# Mutations in a minibinder against an L,D-TPase catalytic domain-containing protein

The target was an L,D-TPase catalytic domain-containing protein from Bacillota.

Target sequence: MTLWIDVAVNKKQLTLYDASVVIKRYPIAVGKDLTPTPTGNYMIVNKEENPGGPYGDMWLGLSKPHYGIHGTSDPSSIGKEASLGCIRMQNKDVVELSSYVPLGTNVYIHK

Starting binder sequence: QNFKDFEKYPDYMQLSYATEMANYIISQLKKGKKVSKKEKKEFRKAYRKLKKKYKNDPEKMEIFELIKEEFKKEGYEEVMEQ

Folding the sequences together gives this model.
């Protein structure tokens, strides 16, 4: 398996790939305005199960310090630009994503 | 919302606590919903302590300025006063 994550900021979509094959697609909330979601190549460097608070059921930390892919306390925010930089997912989605991807999984963030 | 004391999270999550709490508070206020005194107090605590912690880190200090500007832009800067 050659798992990696594609984050399309303008589409508000996260796609899990195995090489060139789409495994899963998820709607996301992304940052805009003052704190846009940072574009570039990153990797997952830490995980926190059931962190609660603003992170909901899962935190997947990126190699860009202080940024992560995480759950939400507000499911209605998903699919909108309502994040100050982090990538927010429905709780069931980020838990499922976490079950696929080990630490070191590449994350490509683009517009 | 059950917002833990930010200091109970691992260090690598703490800065994002400030940004996510700001997102939450602004989103609730824009929807005409109330944000509790406790939620505002936890946000201010995180903002002030983390800003002090990173005062010599220009990249991280920019994050705190962005949070401040977002509250000002949306007309809720009183949340940060106290």
């Amino acid at each position: 398996m050659t798992l990696w994550i594609d984050v399309a900021v303008n589409k508000k979509q996260l796609t899990l790939y195995d090489a060139s094959v789409v495994i899963k697609r998820y709607p996301i909330a992304v940052g805009k305005d003052l704190t846009p979601t940072p574009t570039g190549n990153y990797m997952i460097v830490n995980k926190e199960e059931n962190p609660g608070g603003p992170y909901g059921d899962m935190w997947l930390g990126l190699s860009k310090p202080h940024y992560g892919i995480h759950g939400t306390s507000d499911p209605s925010s998903i699919g909108k630009e309502a994040s100050l930089g982090c990538i927010r997912m429905q709780n069931k989605d980020v838990v499922e994503l976490s079950s696929y991807v080990p630490l070191g999984t590449n994350v490509y963030i683009h517009k | 919302q059950n917002f833990k004391d930010f200091e109970k999270y691992p260090d690598y999550m703490q800065l994002s606590y400030a940004t996510e709490m700001a997102n939450y508070i602004i989103s609730q206020l824009k929807k005409g919903k109330k944000v509790s005194k406790k939620e505002k107090k936890e946000f201010r605590k995180a903002y002030r302590k983390l800003k002090k912690k990173y005062k010599n880190d220009p990249e991280k200090m920019e994050i705190f300025e962005l949070i401040k500007e977002e509250f000002k832009k949306e007309g809720y800067e009183e949340v940060m006063e106290q």

All structures and binding outcomes described here were computed, and none was measured.

## P10L + E70D

In the starting binder, loop residue Pro10 rested against target Glu48, and Glu70 in helix 3 grazed target Leu34. The mutant was predicted to bind much worse and was discarded. It could not be placed reliably; losing proline's rigidity may have loosened the loop, but neither mutation was tested alone.

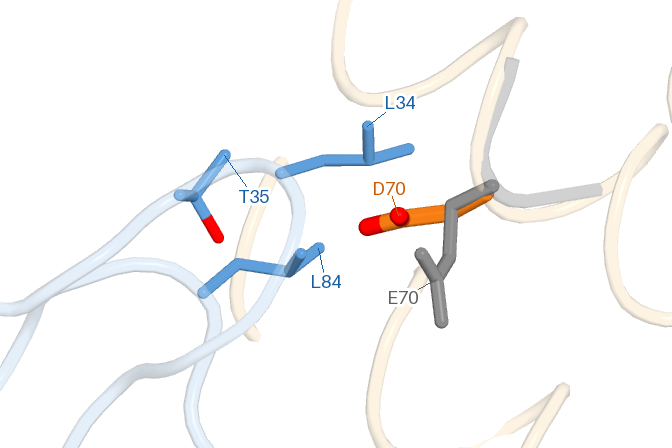
E70D overlaid on the earlier pose, with the old side chain gray, the new one orange and target Leu34, Thr35 and Leu84 blue. Throughout, dashed lines are the polar contacts of just the one model drawn; the text goes by what most predictions agree on, which may be fewer bonds.

## Y9E

Binder loop residue Tyr9 hydrogen-bonded to the target backbone at Pro51 and Gly52 and lay against target Pro51 and Tyr55. Glutamate was predicted to weaken binding greatly, leaving the starting design as the current lead. No dependable pose emerged, probably because a carboxylate could replace neither the ring nor its hydrogen-bond donor.

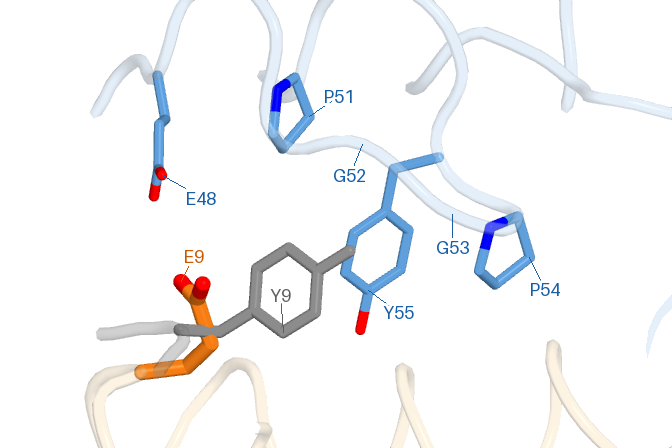
Y9E beside target Pro51, Gly52 and Tyr55.

## F3Y + E69K

Binder loop residue Phe3 contacted target Gly53 and Pro54, whereas Glu69 in helix 3 had no lasting target partner. Predicted binding was essentially unchanged, and the pair was not kept. Tyr3 retained the packing and hydrogen-bonded to target Ser73, while binder Asn23 bonded to target Lys32, without evident net benefit.

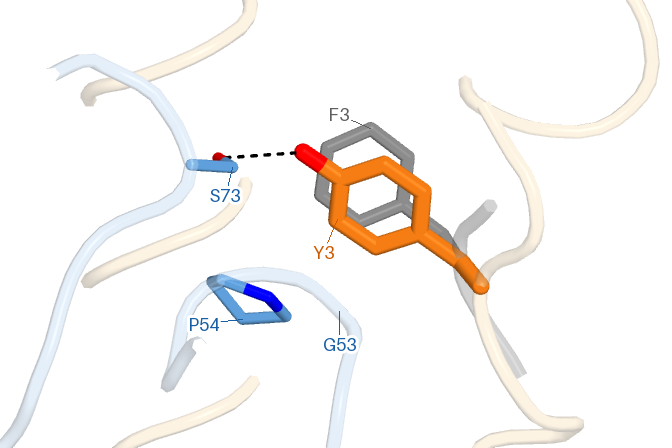
F3Y with target Gly53, Pro54 and Ser73.

## N23M

Asn23, in binder helix 1, sat against target Ser83 and Leu84. Methionine was predicted to boost binding substantially, and this mutant became the current lead. Met23 contacted target Lys32 and Leu84, whose hydrocarbon portions probably suited a flexible nonpolar chain. Elsewhere, binder Met21 met target Pro54, binder Glu70 met target Lys32, and binder Ser27 hydrogen-bonded to target Asp74.

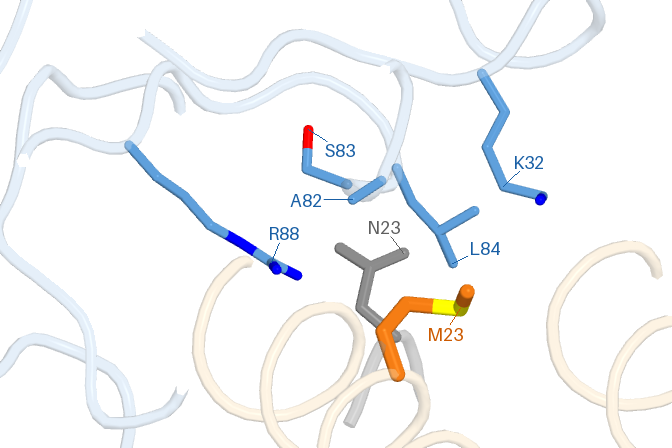
N23M near target Lys32, Ser83 and Leu84.

## M13N

Met13 of binder helix 1 nestled among target Glu48, Pro51, Tyr55 and Trp59, its backbone hydrogen-bonding to that tyrosine. With asparagine, the modelled interface deteriorated sharply, and the mutation was dropped. The binder's position became uncertain, suggesting that a short polar amide could not fill this largely nonpolar site.

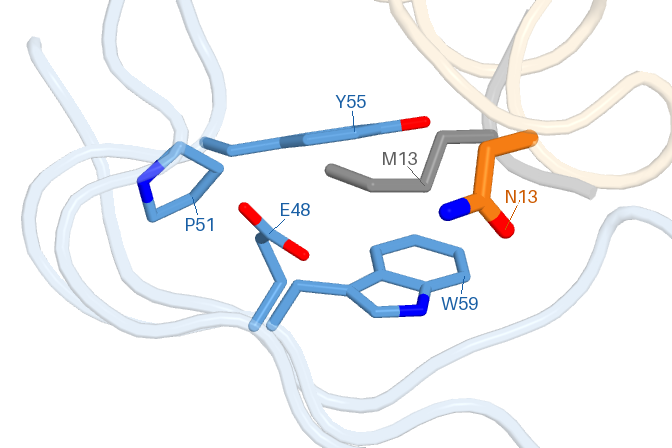
M13N among target Glu48, Pro51, Tyr55 and Trp59.

## Y12W

Binder Tyr12, in helix 1, leaned on target Asn46 and Trp59. The mutant was predicted to bind worse than the current lead. Trp12 kept both contacts and hydrogen-bonded to target Asn46, but binder Phe3 left target Pro54 and binder Tyr9 lost its bond to target Gly52. The larger ring may have displaced the neighbouring loop.

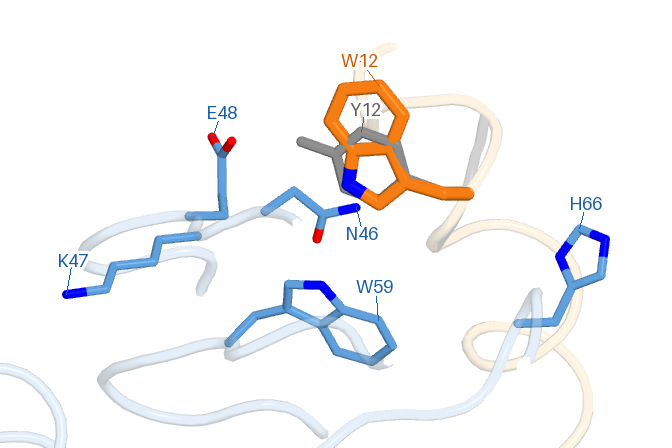
Y12W beside target Asn46, Glu48 and Trp59.

## S16K + K31L

In binder helix 1, Ser16 hydrogen-bonded to target Tyr55 and touched target Trp59; Lys31 formed a salt bridge with target Asp74 and a hydrogen bond with target Ser76. Together, the mutations were predicted to diminish binding severely and were rejected. No credible pose remained. Crowding by Lys16 or loss of the Lys31 interactions could have been responsible.

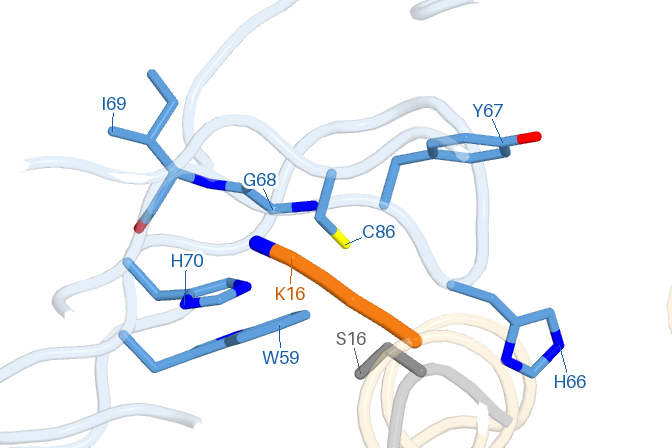
S16K overlaid on the earlier pose, near target Trp59, His66 and His70.

## T19V

Thr19 in binder helix 1 contacted target Leu84. Valine was predicted to weaken binding markedly and was not retained. It kept that contact, but binder Phe3 lost target Gly53 and Pro54, and binder Met21 also lost the latter. The local contacts did not explain why a similarly sized residue had such an effect.

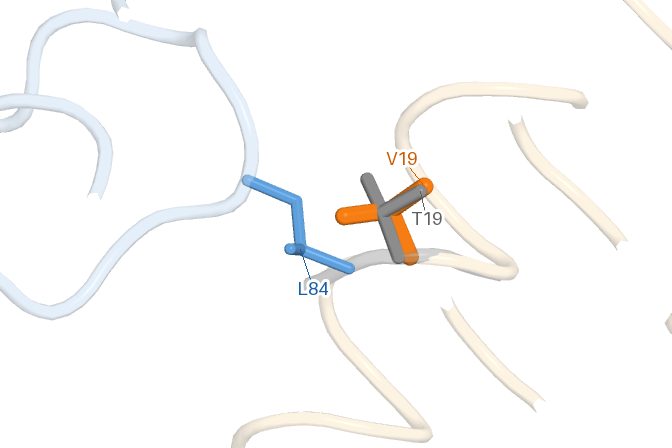
T19V against target Leu84.

## Y24Q + K60T

Binder Tyr24 (helix 1) and Lys60 (helix 3) only brushed target Ser73 and His66, respectively. The modelled interface deteriorated, so the current lead stood. Gln24 hydrogen-bonded to target Ser73 and the target Pro54 backbone, but Thr60 made no stable contact and binder Phe3 lost target Pro54. The new bonds apparently did not offset the losses.

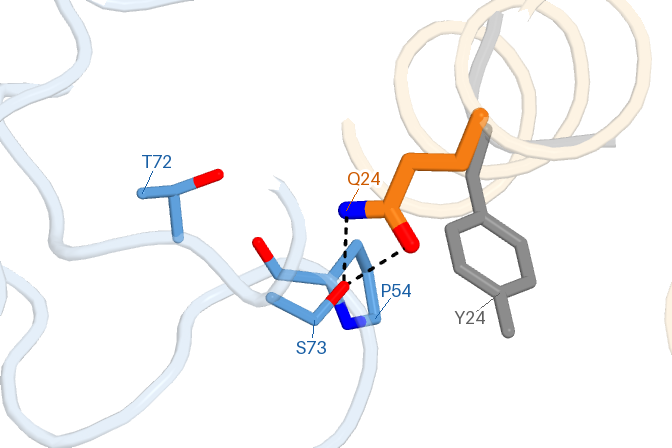
Y24Q with target Pro54, Thr72 and Ser73.

## M13F + E20M

In binder helix 1, Met13 occupied the site by target Tyr55 and Trp59, while Glu20 touched target Pro54 and His70 and formed a salt bridge with target Arg88. This mutant was predicted to bind far worse and was set aside. It lacked a reliable pose; an ill-fitting ring, the lost charge or both may have contributed.

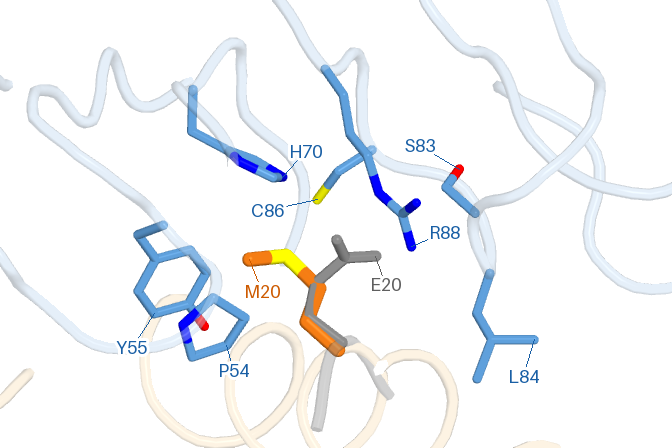
E20M near target Pro54, His70 and Arg88.

## M13Q + E70A

Binder Met13 lay among target Glu48, Pro51, Tyr55 and Trp59, and binder Glu70 against target Lys32. The pair was predicted to diminish binding greatly and was discarded. Gln13 hydrogen-bonded to target Glu48 but lost target Pro51, Ala70 made no lasting contact, and binder Tyr12 left target Trp59. As with M13N, polarity seemed unsuitable here, although E70A may have contributed.

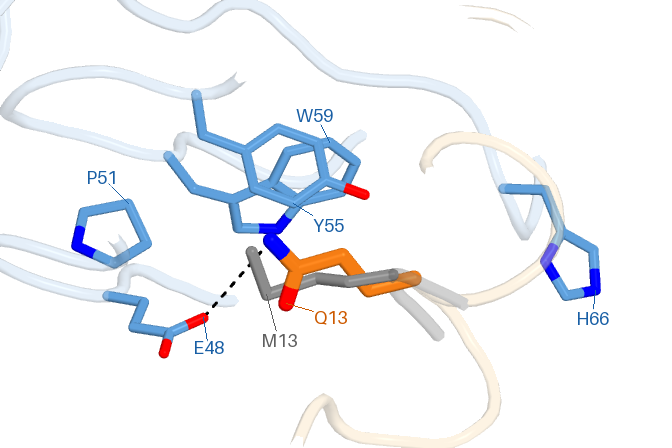
M13Q among target Glu48, Pro51, Tyr55 and Trp59.

## S16P + E62K

Binder Ser16 hydrogen-bonded to target Tyr55 and touched target Trp59; Glu62 in binder helix 3 had no persistent target contact. The modelled interface improved, and both mutations joined N23M in the current lead. Pro16 gave up the hydrogen bond but fitted against target Trp59 and His66, while Lys62 stayed uninvolved. A compact nonpolar ring plausibly suited these aromatic neighbours, although its effect was not isolated.

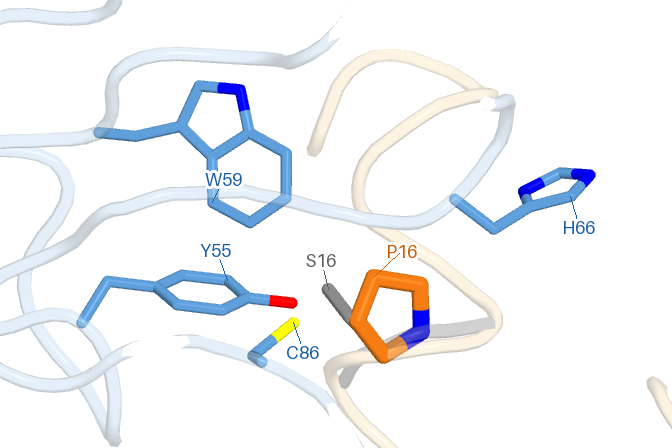
S16P beside target Tyr55, Trp59 and His66.

## E20Q + K60M

Binder Glu20 paired with target Arg88, and binder Lys60 skimmed target His66. The mutant was predicted to bind much worse than the current lead. Gln20 kept its packing but exchanged the salt bridge for a hydrogen bond, and Met60 settled against target His66. The lost negative charge was the likelier cause, though K60M could not be excluded.

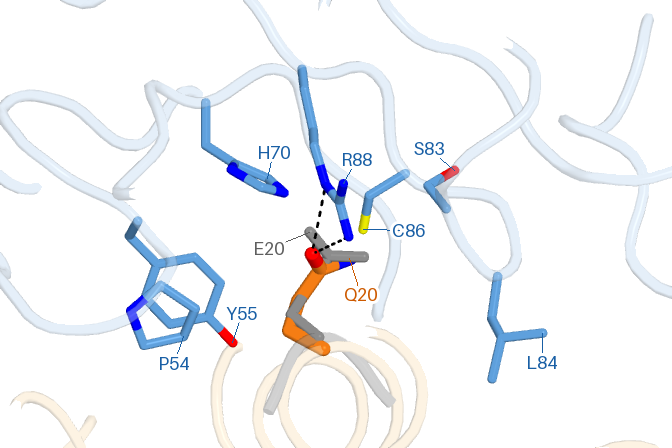
E20Q with target Pro54, His70 and Arg88.

## L15E + L66R

Binder Leu15 (helix 1) contacted target His66, and binder Leu66 (helix 3) contacted target Thr35. These mutations were predicted to weaken binding and were not kept. Glu15 added a hydrogen bond to target His66, and Arg66 spread across target Leu34, Thr35 and Leu84. The cost of partly burying charges may have outweighed the extra contacts.

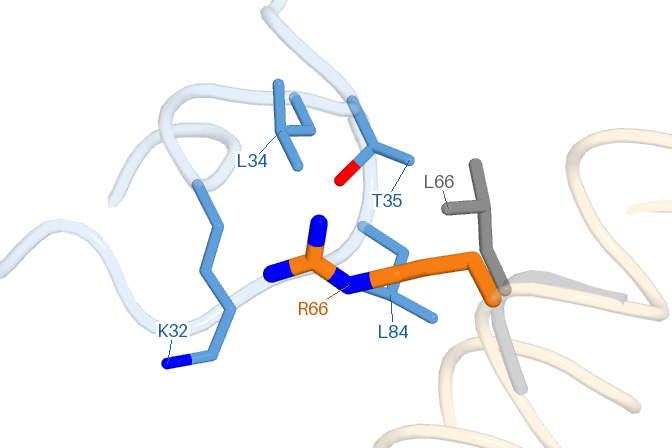
L66R near target Leu34, Thr35 and Leu84.

## F3Y + L66A

Binder Phe3 now only grazed target Gly53, while binder Leu66 still rested on target Thr35. The combination was predicted to strengthen binding and became the current lead. Tyr3 had no stable target contact and Ala66 scarcely reached target Thr35, so the contacts did not explain the gain.

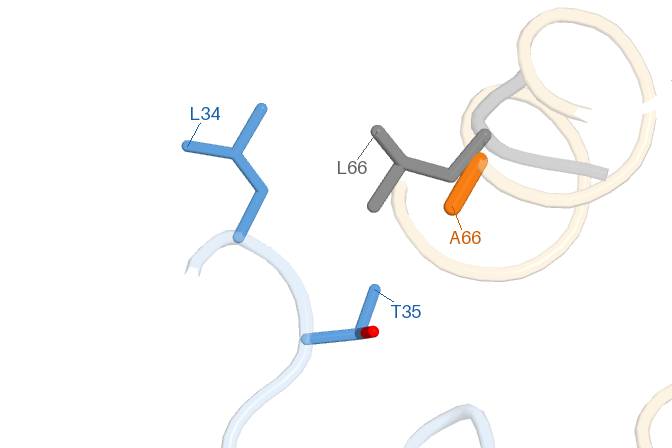
L66A beside target Leu34 and Thr35.

## Y24D + K60A

Binder Tyr24 lightly touched target Ser73, and binder Lys60 now lay against target His66. Relative to the current lead, the modelled interface deteriorated. Asp24 remained peripheral, Ala60 lost the histidine, and binder Asn2 lost its hydrogen bond to target Ser73. Reduced packing or repulsion from target Asp74 may have mattered.

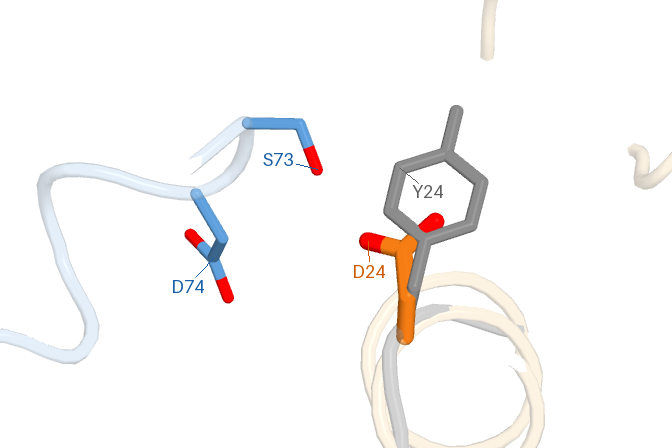
Y24D near target Ser73 and Asp74.

## K73E

Lys73 in binder helix 3 lay near the similarly charged target Lys32. Reversing its charge left predicted binding about the same, and the mutation was not adopted. Glu73 found no steady partner, suggesting that the original repulsion had mattered little.

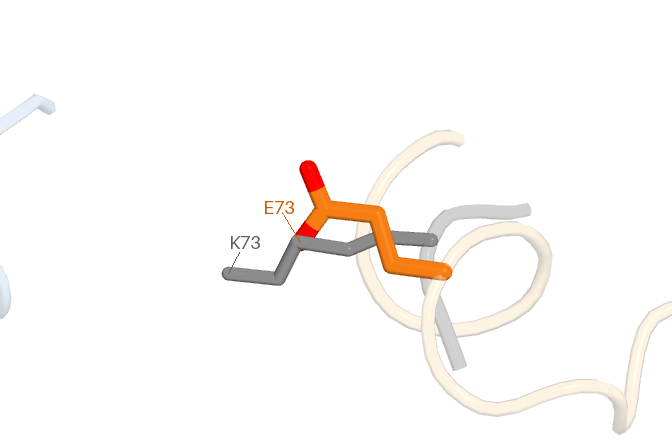
K73E, with no target residue close enough to be drawn.

## T19A + I67V

Binder Thr19 contacted target Leu84, which Ile67 of binder helix 3 only just reached. The mutant was predicted to bind about as well as the current lead and did not replace it. Both smaller residues preserved these contacts, so loss of the hydroxyl alone probably did not explain the T19V result.

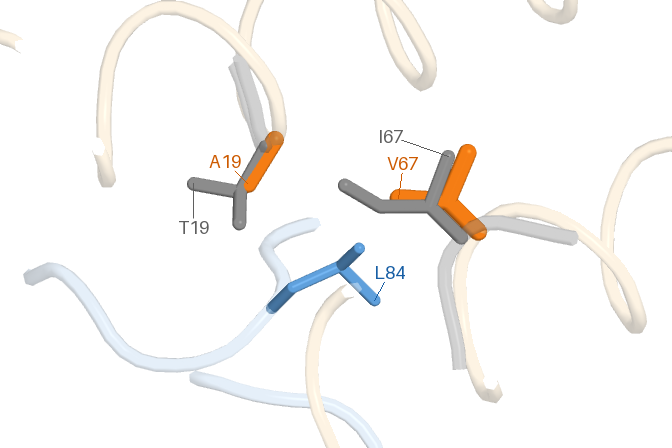
T19A + I67V beside target Leu84.

## N23M + S16P + E62K + F3Y + L66A

The best design carried these mutations and was predicted to bind far better than the start, with a confidently modelled interface.

Final binder sequence: QNYKDFEKYPDYMQLPYATEMAMYIISQLKKGKKVSKKEKKEFRKAYRKLKKKYKNDPEKMKIFEAIKEEFKKEGYEEVMEQ

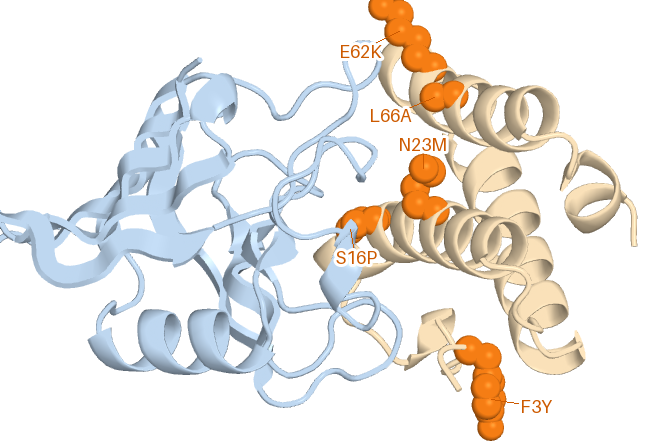
The final complex, with the target pale blue, the binder pale orange and side chains that differ from the start as orange spheres.

The predictions favored an interface carried by binder helix 1 and the preceding loop. Binder Tyr9 supplied a ring and a hydrogen-bond donor near target Pro51, Met13 supplied flexible nonpolar bulk by target Tyr55 and Trp59, and Glu20 offered a negative charge to target Arg88. Methionine at binder position 23, against target Lys32 and Leu84, gave the clearest predicted gain. Support for binder Glu20, a compact Pro16 and retention of Tyr24, Lys31 and Lys60 came only from paired mutations.

On the binder, the predictions disfavored glutamate at position 9, tryptophan at 12, polar amides at 13 and valine at 19. Paired mutations also argued, less directly, against replacing Pro10, placing lysine at 16 or adding charges at 15 and 66. Extra hydrogen bonds alone did not ensure better predicted binding.